Engineer: The target is the anti-anti-sigma factor from Pseudokineococcus lusitanus.

Target sequence: MSAAGQDPAGVGTGSEQQPLRAAVHVDPADPERLWLTGDVDLHAVEAAGTGLWEALRGVRVVEAGGVTFMDSTGLRCLTAAMGGARLAGVRLTVVDPPPQVRHVLRVSGVEALVDVVEDGGPAPG

Starting minibinder sequence: SLRPYTKREQIELQIFRLDVDEVFYQKQLEYVKREGSGPGREEAEREIRALIEETRAIKARLERKLQ

In silico complex, binder last:
């Protein structure tokens, strides 16, 4: 049965916004895995908090498939993680970077310094 | 939890950041050579090449500290 022709939103508590995951966060179950989603810019990095920079040093895999925008601040997160990986003797892995992230990696030269993996391929180890 | 970086590790991170800088400058040099024209192109190339040379020199000095 279809609605009675009135707006069905007349009952209950409405939610104006869905809760959003932070655009930059380390996986709570895997400290080596960084999730990037949405706009990865200064606001996203500030929202992740002051502990982000220390945590980035342990990151080995960056899940980039959900990124919609990335600027130089987002790139700084990647280069911080690359430094930590370098000290561990490995290259940082970037998973499923969309075209805009690929573009940032190419124009910065960083693409030559990371391993890019698509379709969730295995992390280099 | 992450331990504090040692002095050796701090130097290695400084070297790595210079590696990243050098790659970035080389990309900028490629761009200027491909897209540049007019009176400022040669000067821009010269300036970028000087930055690459300086970066390499600083990196070499830091690498000697690890020996």
């Amino acid at each position: 049965m279809s609605a009675a022709g009135q707006d069905p939103a007349g009952v209950g508590t409405g939610s104006e916004q869905q809760p959003l995951r932070a655009a930059v966060h380390v996986d709570p179950a895997d400290p080596e895995r960084l999730w990037l989603t949405g706009d990865v810019d200064l606001h996203a990095v500030e929202a992740a908090g002051t502990g982000l920079w220390e945590a980035l040093r342990g990151v080995r895999v960056v899940e980039a498939g959900g990124v919609t925008f990335m600027d130089s601040t987002g790139l700084r997160c990647l280069t911080a993680a690359m430094g930590g990986a370098r000290l561990a003797g490995v290259r940082l892995t970037v998973v499923d970077p969309p075209p805009q992230v690929r573009h940032v990696l190419r124009v910065s030269g960083v693409e030559a310094l990371v391993d890019v993996v698509e379709d969730g391929g295995p992390a280099p180890g | 939890s992450l331990r504090p970086y040692t002095k050796r590790e701090q130097i290695e991170l400084q070297i790595f950041r210079l590696d990243v800088d050098e790659v970035f400058y080389q990309k900028q040099l490629e761009y200027v050579k491909r897209e540049g024209s007019g009176p400022g192109r040669e000067e821009a190339e010269r300036e970028i090449r000087a930055l690459i040379e300086e970066t390499r020199a600083i990196k070499a000095r830091l690498e000697r500290k690890l020996q």

Analyst: All structures and binding effects here are model predictions, so experiments might show something different.

Engineer: What happens to binding if we go with Y5F/F24H in the binder?

Analyst: It is predicted to get much weaker. The binder's loop residue Y5 rests against target R57 and L87, and F24, in its first helix, meets target S108. The mutant has no reliable placement on the target. Either the missing hydroxyl at 5 or the more polar ring at 24 could be responsible. The starting design remains the parent.

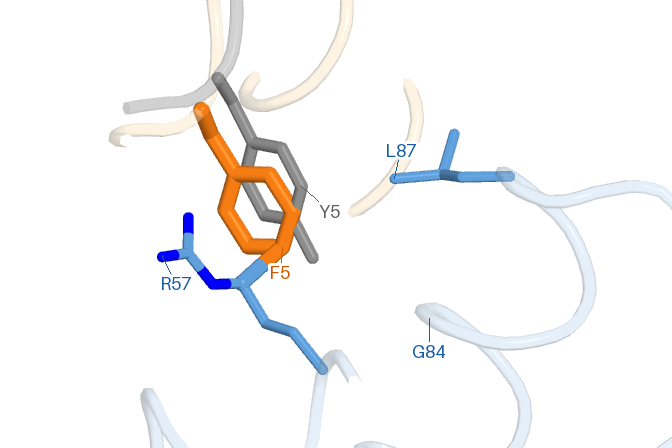
Binder edit Y5F is shown with the old side chain in gray, the new one in orange, and target R57, G84 and L87 in blue. Each close-up shows one of several predicted models, with close polar atoms joined by dashes; some don't hold up in repeat predictions, and the text doesn't count them.

Engineer: How would you classify L13W/F16H: enhancing, neutral or detrimental?

Analyst: Strongly detrimental, by prediction. On the binder's first helix, L13 covers target G83 and L87, while F16 lies over target M82, G83 and R86. Glycine lets a partner helix come close, so tryptophan may be too bulky, and histidine offers less hydrophobic surface than phenylalanine. No convincing complex emerges to check either idea.

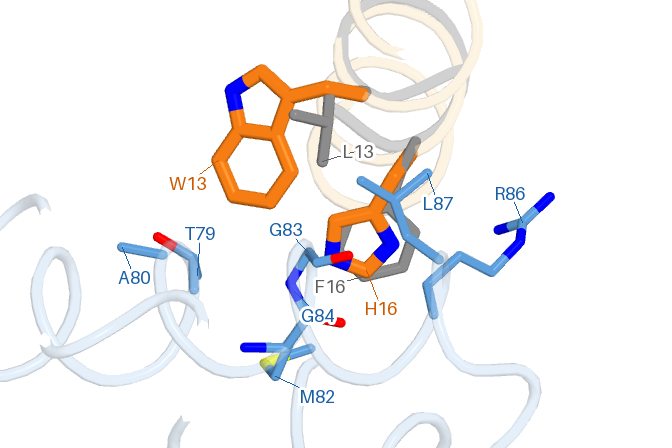
L13W/F16H is overlaid on the parent's pose, near target M82, G83, R86 and L87.

Engineer: Is L2I/F16Y expected to enhance or reduce affinity?

Analyst: It is expected to reduce it sharply. In the parent, loop residue L2 touches target E54, and F16 covers the patch around target G83. Both edits are conservative, moving a branch point and adding a hydroxyl, yet the binding mode becomes uncertain. The contacts don't explain why, or which edit matters.

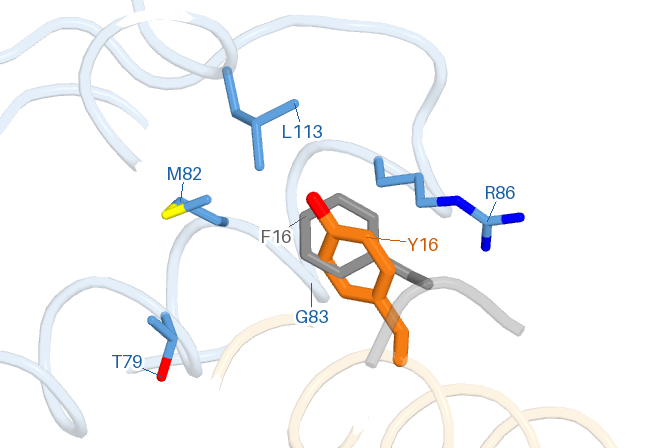
F16Y appears beside target M82, G83 and R86.

Engineer: How does F16P/V20I stack up against the parent?

Analyst: Far behind in predicted binding, with no dependable pose. Binder V20 only grazes target T79, M82 and L113, and isoleucine adds a little bulk there. Proline removes the ring lying over target G83 and lacks the backbone NH that a helix uses for hydrogen bonding. It is the likelier culprit, although the pair cannot establish that.

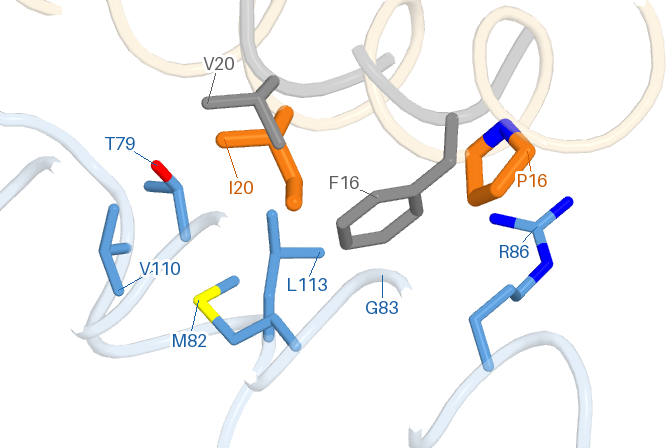
F16P/V20I is superimposed on the parent's pose, with target T79, M82, G83 and L113.

Engineer: What happens to binding with F24M/Y25F?

Analyst: It is predicted to improve. Binder M24 keeps the contact F24 has with target S108 and also reaches target L75, while binder K27 gains contact with that same serine. A flexible hydrophobic chain may fit here better than a rigid ring. Binder position 25 has no stable contact before or after, though an indirect contribution is possible. Both edits carry forward into the new parent.

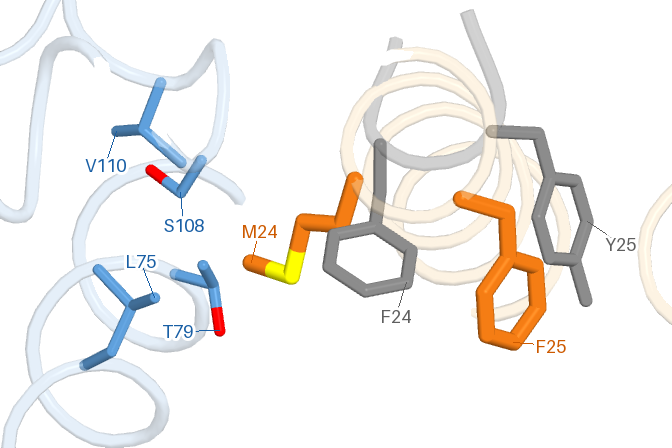
F24M/Y25F is shown with target L75, T79, S108 and V110.

Engineer: Would you class F16Y/I58E as enhancing, neutral or detrimental?

Analyst: Enhancing, in the predictions, so this becomes the parent. Y16 retains the ring's contacts with target M82, G83 and R86. Binder V20 and V23 now engage target L113, and binder M24 reaches target V110, suggesting a better seated helix. Position 58, on the binder's second helix, makes no lasting target contact as either residue. Since F16Y fares badly alongside L2I, its effect may depend on the background, or the accompanying edits may drive the difference.

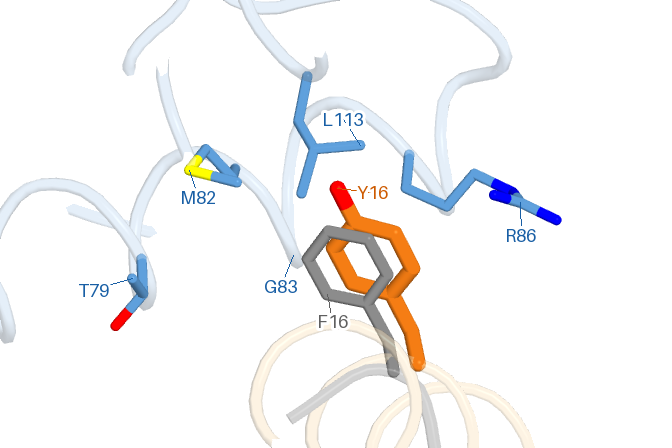
F16Y is drawn among target M82, G83, R86 and L113.

Engineer: Should we expect L13S/Y16S to raise or lower affinity?

Analyst: Expect it to fall steeply. Binder L13 and Y16 together cover target M82, G83, R86 and L87. Serines are small, polar and less favorable in a helix, so they probably leave that surface uncovered. The mutant cannot be placed with confidence.

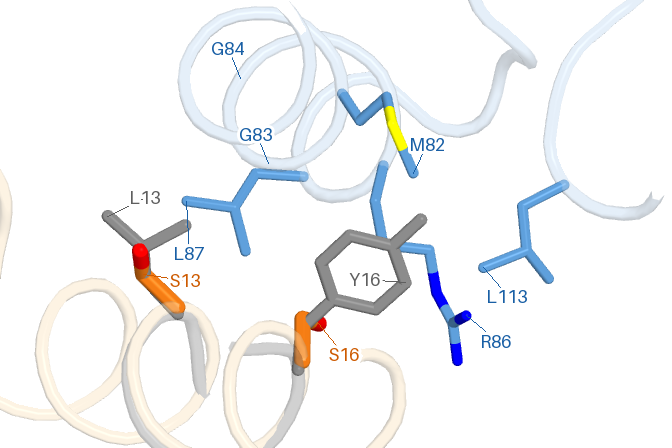
L13S/Y16S is laid over the parent's pose, beside target M82, G83, R86 and L87.

Engineer: How does Y16E/R17Q compare with the parent on binding?

Analyst: It is predicted to trail badly, and its position on the target is unresolved. Binder R17 sits near target R76, so glutamine should ease a repulsion between positive charges. Any such benefit may be outweighed by replacing the ring over target M82 and G83 with a carboxylate, which is costly to bury.

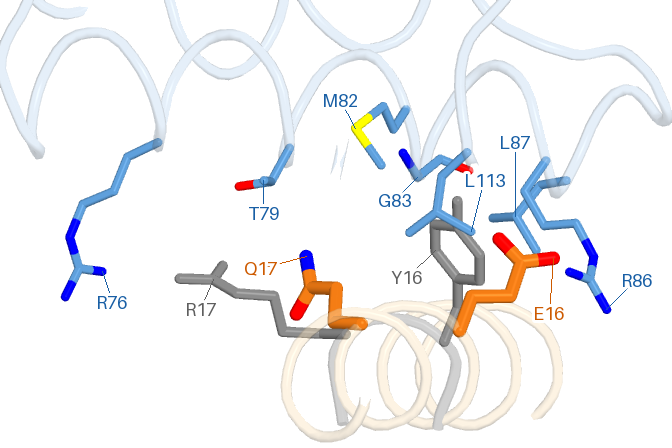
Y16E/R17Q is mapped onto the parent's pose, with target R76, M82, G83 and R86.

Engineer: What happens if we go with Y16F/M24F?

Analyst: Predicted binding gets much weaker. F16 touches the same target residues as Y16, but F24 keeps only target S108, losing target V110, and binder K27 loses its contact with that serine. Binder E12 gains packing against target L87, and binder D19 forms a salt bridge to target R86, without rescuing the result. Because binder F25 and E58 are still present, this reversal suggests that Y16, M24 or both matter to the parent's advantage.

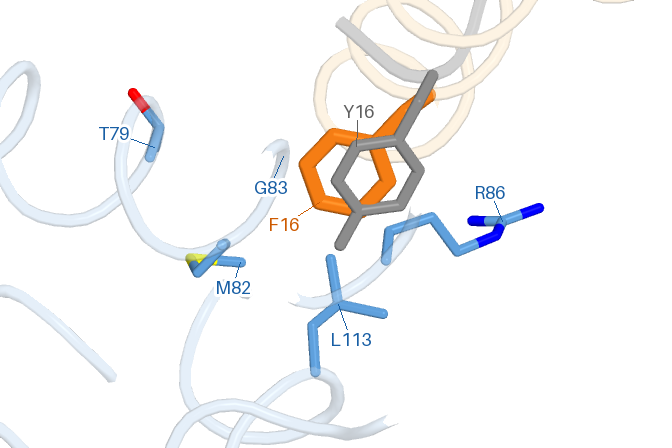
Y16F is shown against target M82, G83 and R86.

Engineer: Is R3Y/Y5Q enhancing, neutral or detrimental?

Analyst: Highly detrimental, as modelled, with no trustworthy pose. In the parent's loop, the R3 backbone and Y5 both hydrogen-bond to target R57, and Y5 also lies against that arginine and target L87. Glutamine can hydrogen-bond but offers no flat ring. A backbone bond could survive the edit at 3, although tyrosine might reshape the loop.

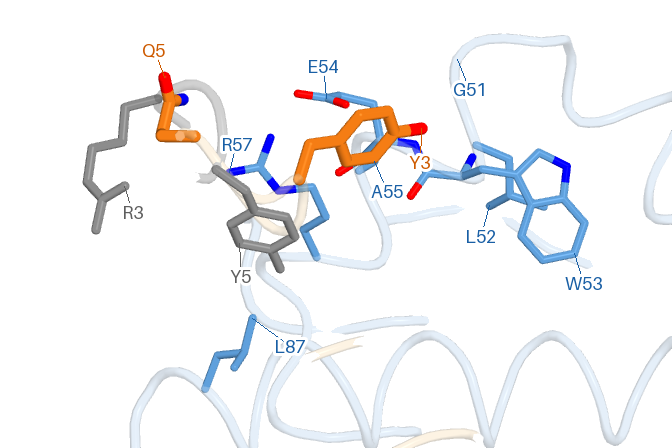
R3Y/Y5Q is overlaid on the parent's pose, near target E54, R57 and L87.

Engineer: Is Y5M/M24L expected to be affinity-enhancing or affinity-reducing?

Analyst: Expected to be strongly reducing. Methionine cannot reproduce Y5's hydroxyl or ring beside target R57, and branched leucine may fit less easily than M24 against target S108 and V110. Hydrophobicity alone seems insufficient at one or both positions, but the complex is too uncertain to say more.

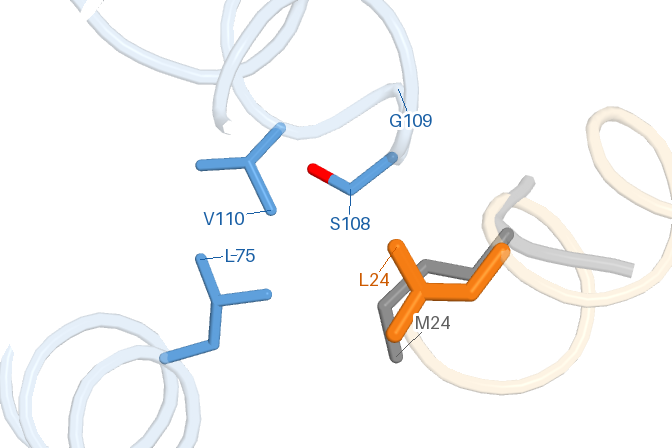
M24L appears with target L75, S108, G109 and V110.

Engineer: How does E12Q/L13F stack up against the parent?

Analyst: Far behind on computed binding. Binder position 12 only brushes target L87 either way. F13 stays on target G83 but loses leucine's contact with target L87. The binder's loop also lets go of target R57, losing L2's packing and the hydrogen bonds from R3 and Y5. The larger ring may shift this end of the binder, though E12Q could contribute.

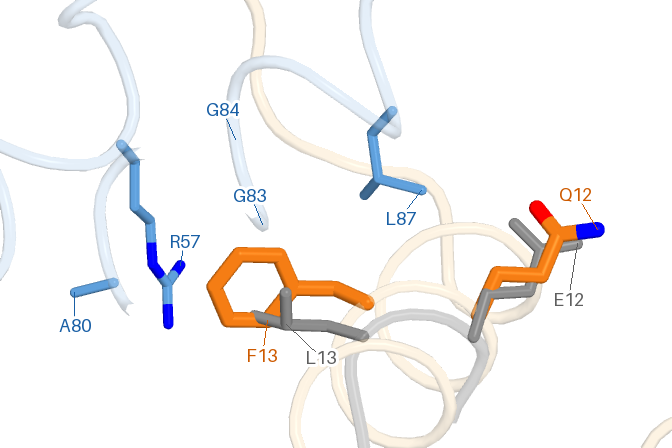
E12Q/L13F is drawn with target R57, G83 and L87.

Engineer: What does L2E/V23N do to binding?

Analyst: It weakens it greatly in the predictions, leaving no clear binding mode. Binder L2 lies against target E54 and R57, so glutamate would bring a negative charge near another acid, despite the neighboring arginine. Binder V23 meets target G109 and L113, where a polar amide probably fits poorly. Either edit could account for the loss.

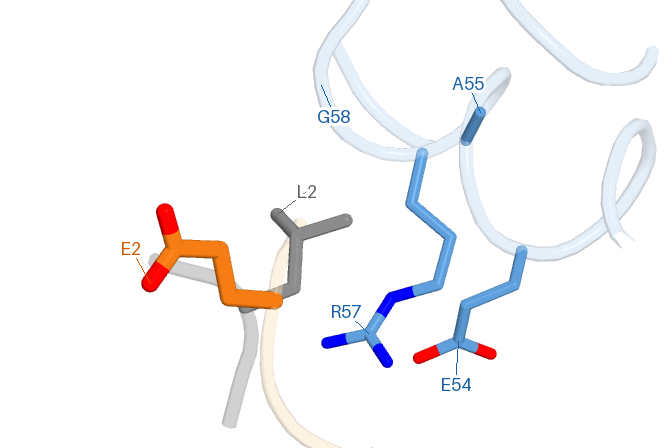
L2E is superimposed on the parent's pose, beside target E54, A55, R57 and G58.

Engineer: How would you classify the effect of R3Y/P4Y on affinity?

Analyst: As severely detrimental, by prediction, and without a reliable pose. Binder P4 hardly contacts target R57, but its rigidity may position the backbone of binder R3 for hydrogen bonding to that arginine. Adjacent tyrosines could disturb this arrangement through added bulk or lost stiffness.

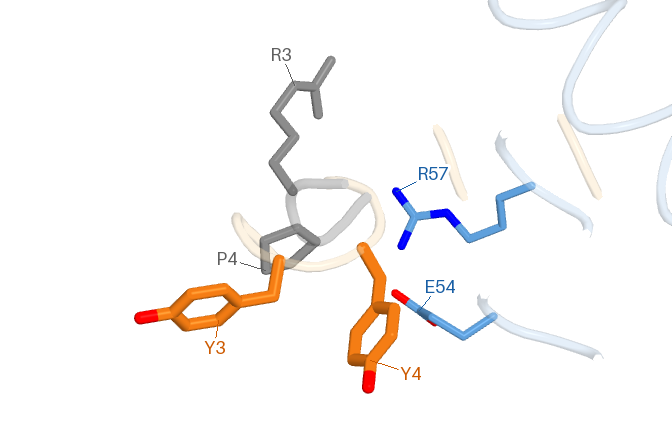
R3Y/P4Y is laid over the parent's pose, next to target E54 and R57.

Engineer: Is E9F/L13R expected to strengthen or weaken binding?

Analyst: It is expected to weaken it greatly. E9, on the binder's first helix, only skims target L87 in this parent, whereas L13 sits against target G83 and L87. Arginine would put a long, charged chain into that close nonpolar contact, and phenylalanine adds bulk nearby. With no credible placement, the cause remains an inference.

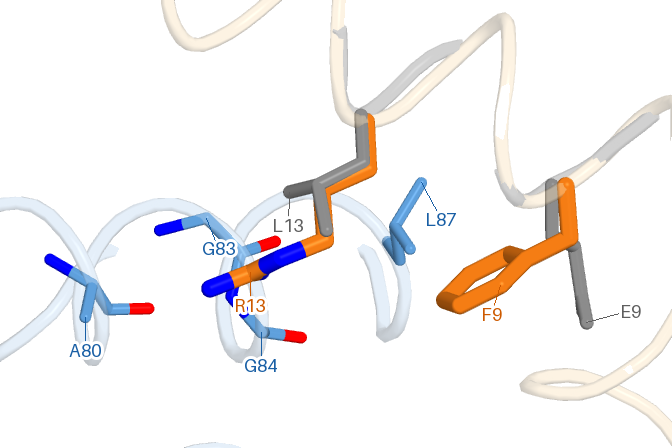
E9F/L13R is mapped onto the parent's pose, with target A80, G83, G84 and L87.

Engineer: Where does R17N/Y31I stand against the parent?

Analyst: Ahead of it in predicted binding. N17 makes no persistent target contact, but the edit removes the positive charge near target R76. Farther along the binder's first helix, I31 packs against target V107, whereas Y31 has no stable partner. Reduced repulsion and added hydrophobic contact may both help. Both edits join the parent.

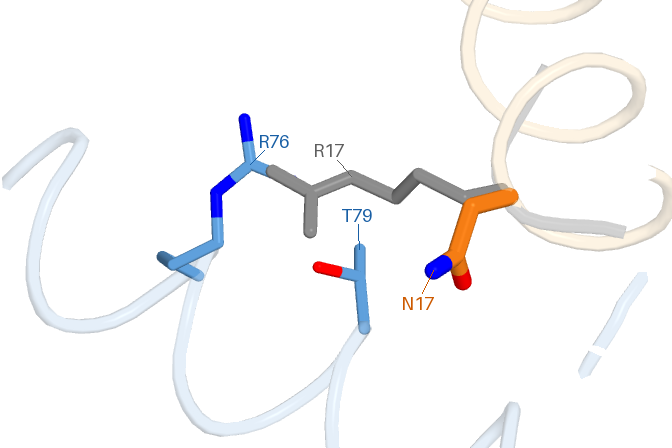
R17N is shown near target R76 and T79.

Engineer: What happens to binding if we go with E9Q/V23T?

Analyst: It is predicted to drop sharply, and the pose becomes uncertain. Binder E9 has only marginal contact with target L87, though its charge could matter. Threonine resembles valine in shape but brings a hydroxyl toward target G109 and L113. Together with the V23N mutant, this suggests position 23 prefers a nonpolar side chain, although neither mutant isolates it.

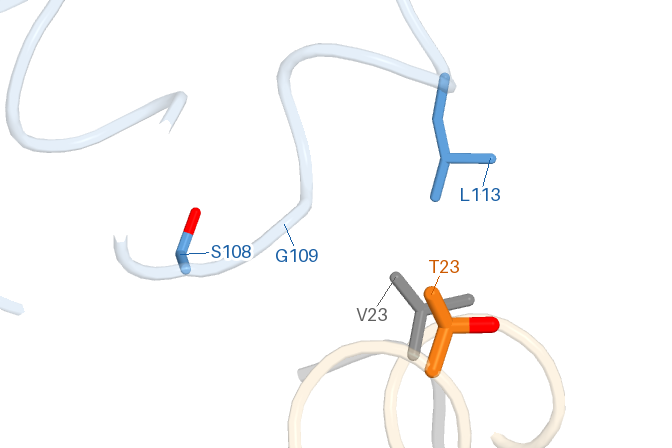
V23T is overlaid on the parent's pose, beside target S108, G109 and L113.

Engineer: Is D19E/Q28R enhancing, neutral or detrimental?

Analyst: Roughly neutral in the predictions, so the parent stays. On the binder's first helix, the longer E19 forms a salt bridge to target R86 that D19 lacks in the parent. Position 28 has no consistent target contact either way. The cost of desolvating and ordering the charged pair may offset its attraction.

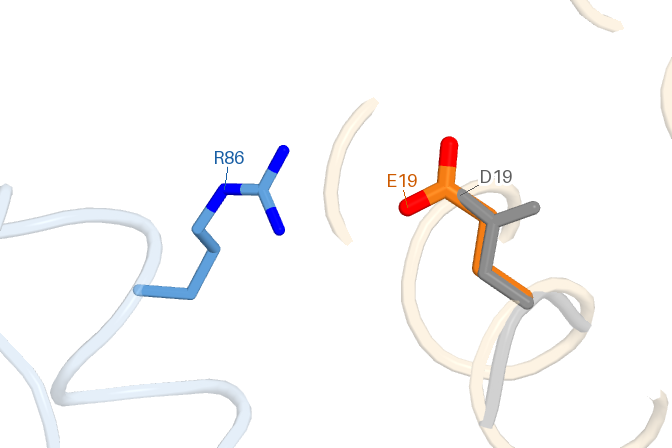
D19E appears beside target R86.

Engineer: Which design comes out best overall?

Analyst: The one carrying F24M/Y25F, F16Y/I58E and R17N/Y31I. It is predicted to bind far better than the start, with a confidently modelled interface.

Final sequence: SLRPYTKREQIELQIYNLDVDEVMFQKQLEIVKREGSGPGREEAEREIRALIEETRAEKARLERKLQ

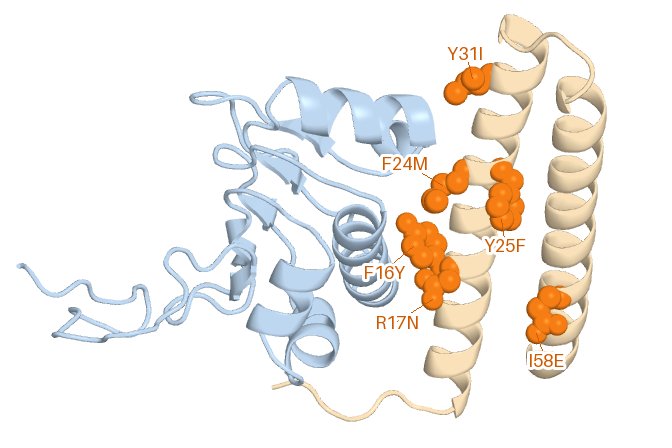
The whole final complex shows the target in pale blue and the binder in pale orange, with side chains that differ from the start as orange spheres.

Engineer: What does this target want from a binder?

Analyst: The predictions favor a largely hydrophobic helix face, preceded by a loop that holds target R57. In that loop, they favor keeping binder L2 for packing, the R3 backbone for hydrogen bonding, and Y5 for both. Along the helix, they favor leucine at 13 against target G83 and L87, and an aromatic ring at 16, tyrosine in the best design, over target M82, G83 and R86. Compact nonpolar residues at 20 and 23 meet target L113, and flexible methionine at 24 meets target S108 and V110. Binder K27 lies along target V107, S108 and G109, and an aliphatic residue at 31, paired with a neutral one at 17, extends the packing while avoiding repulsion from target R76.

Because the edits come in pairs, individual preferences remain inferences. Still, the predictions argue against remodelling the loop, putting bulky or polar residues at 13, losing the six-membered ring at 16, or making 23 polar. They favor preserving close nonpolar packing over adding a salt bridge to target R86.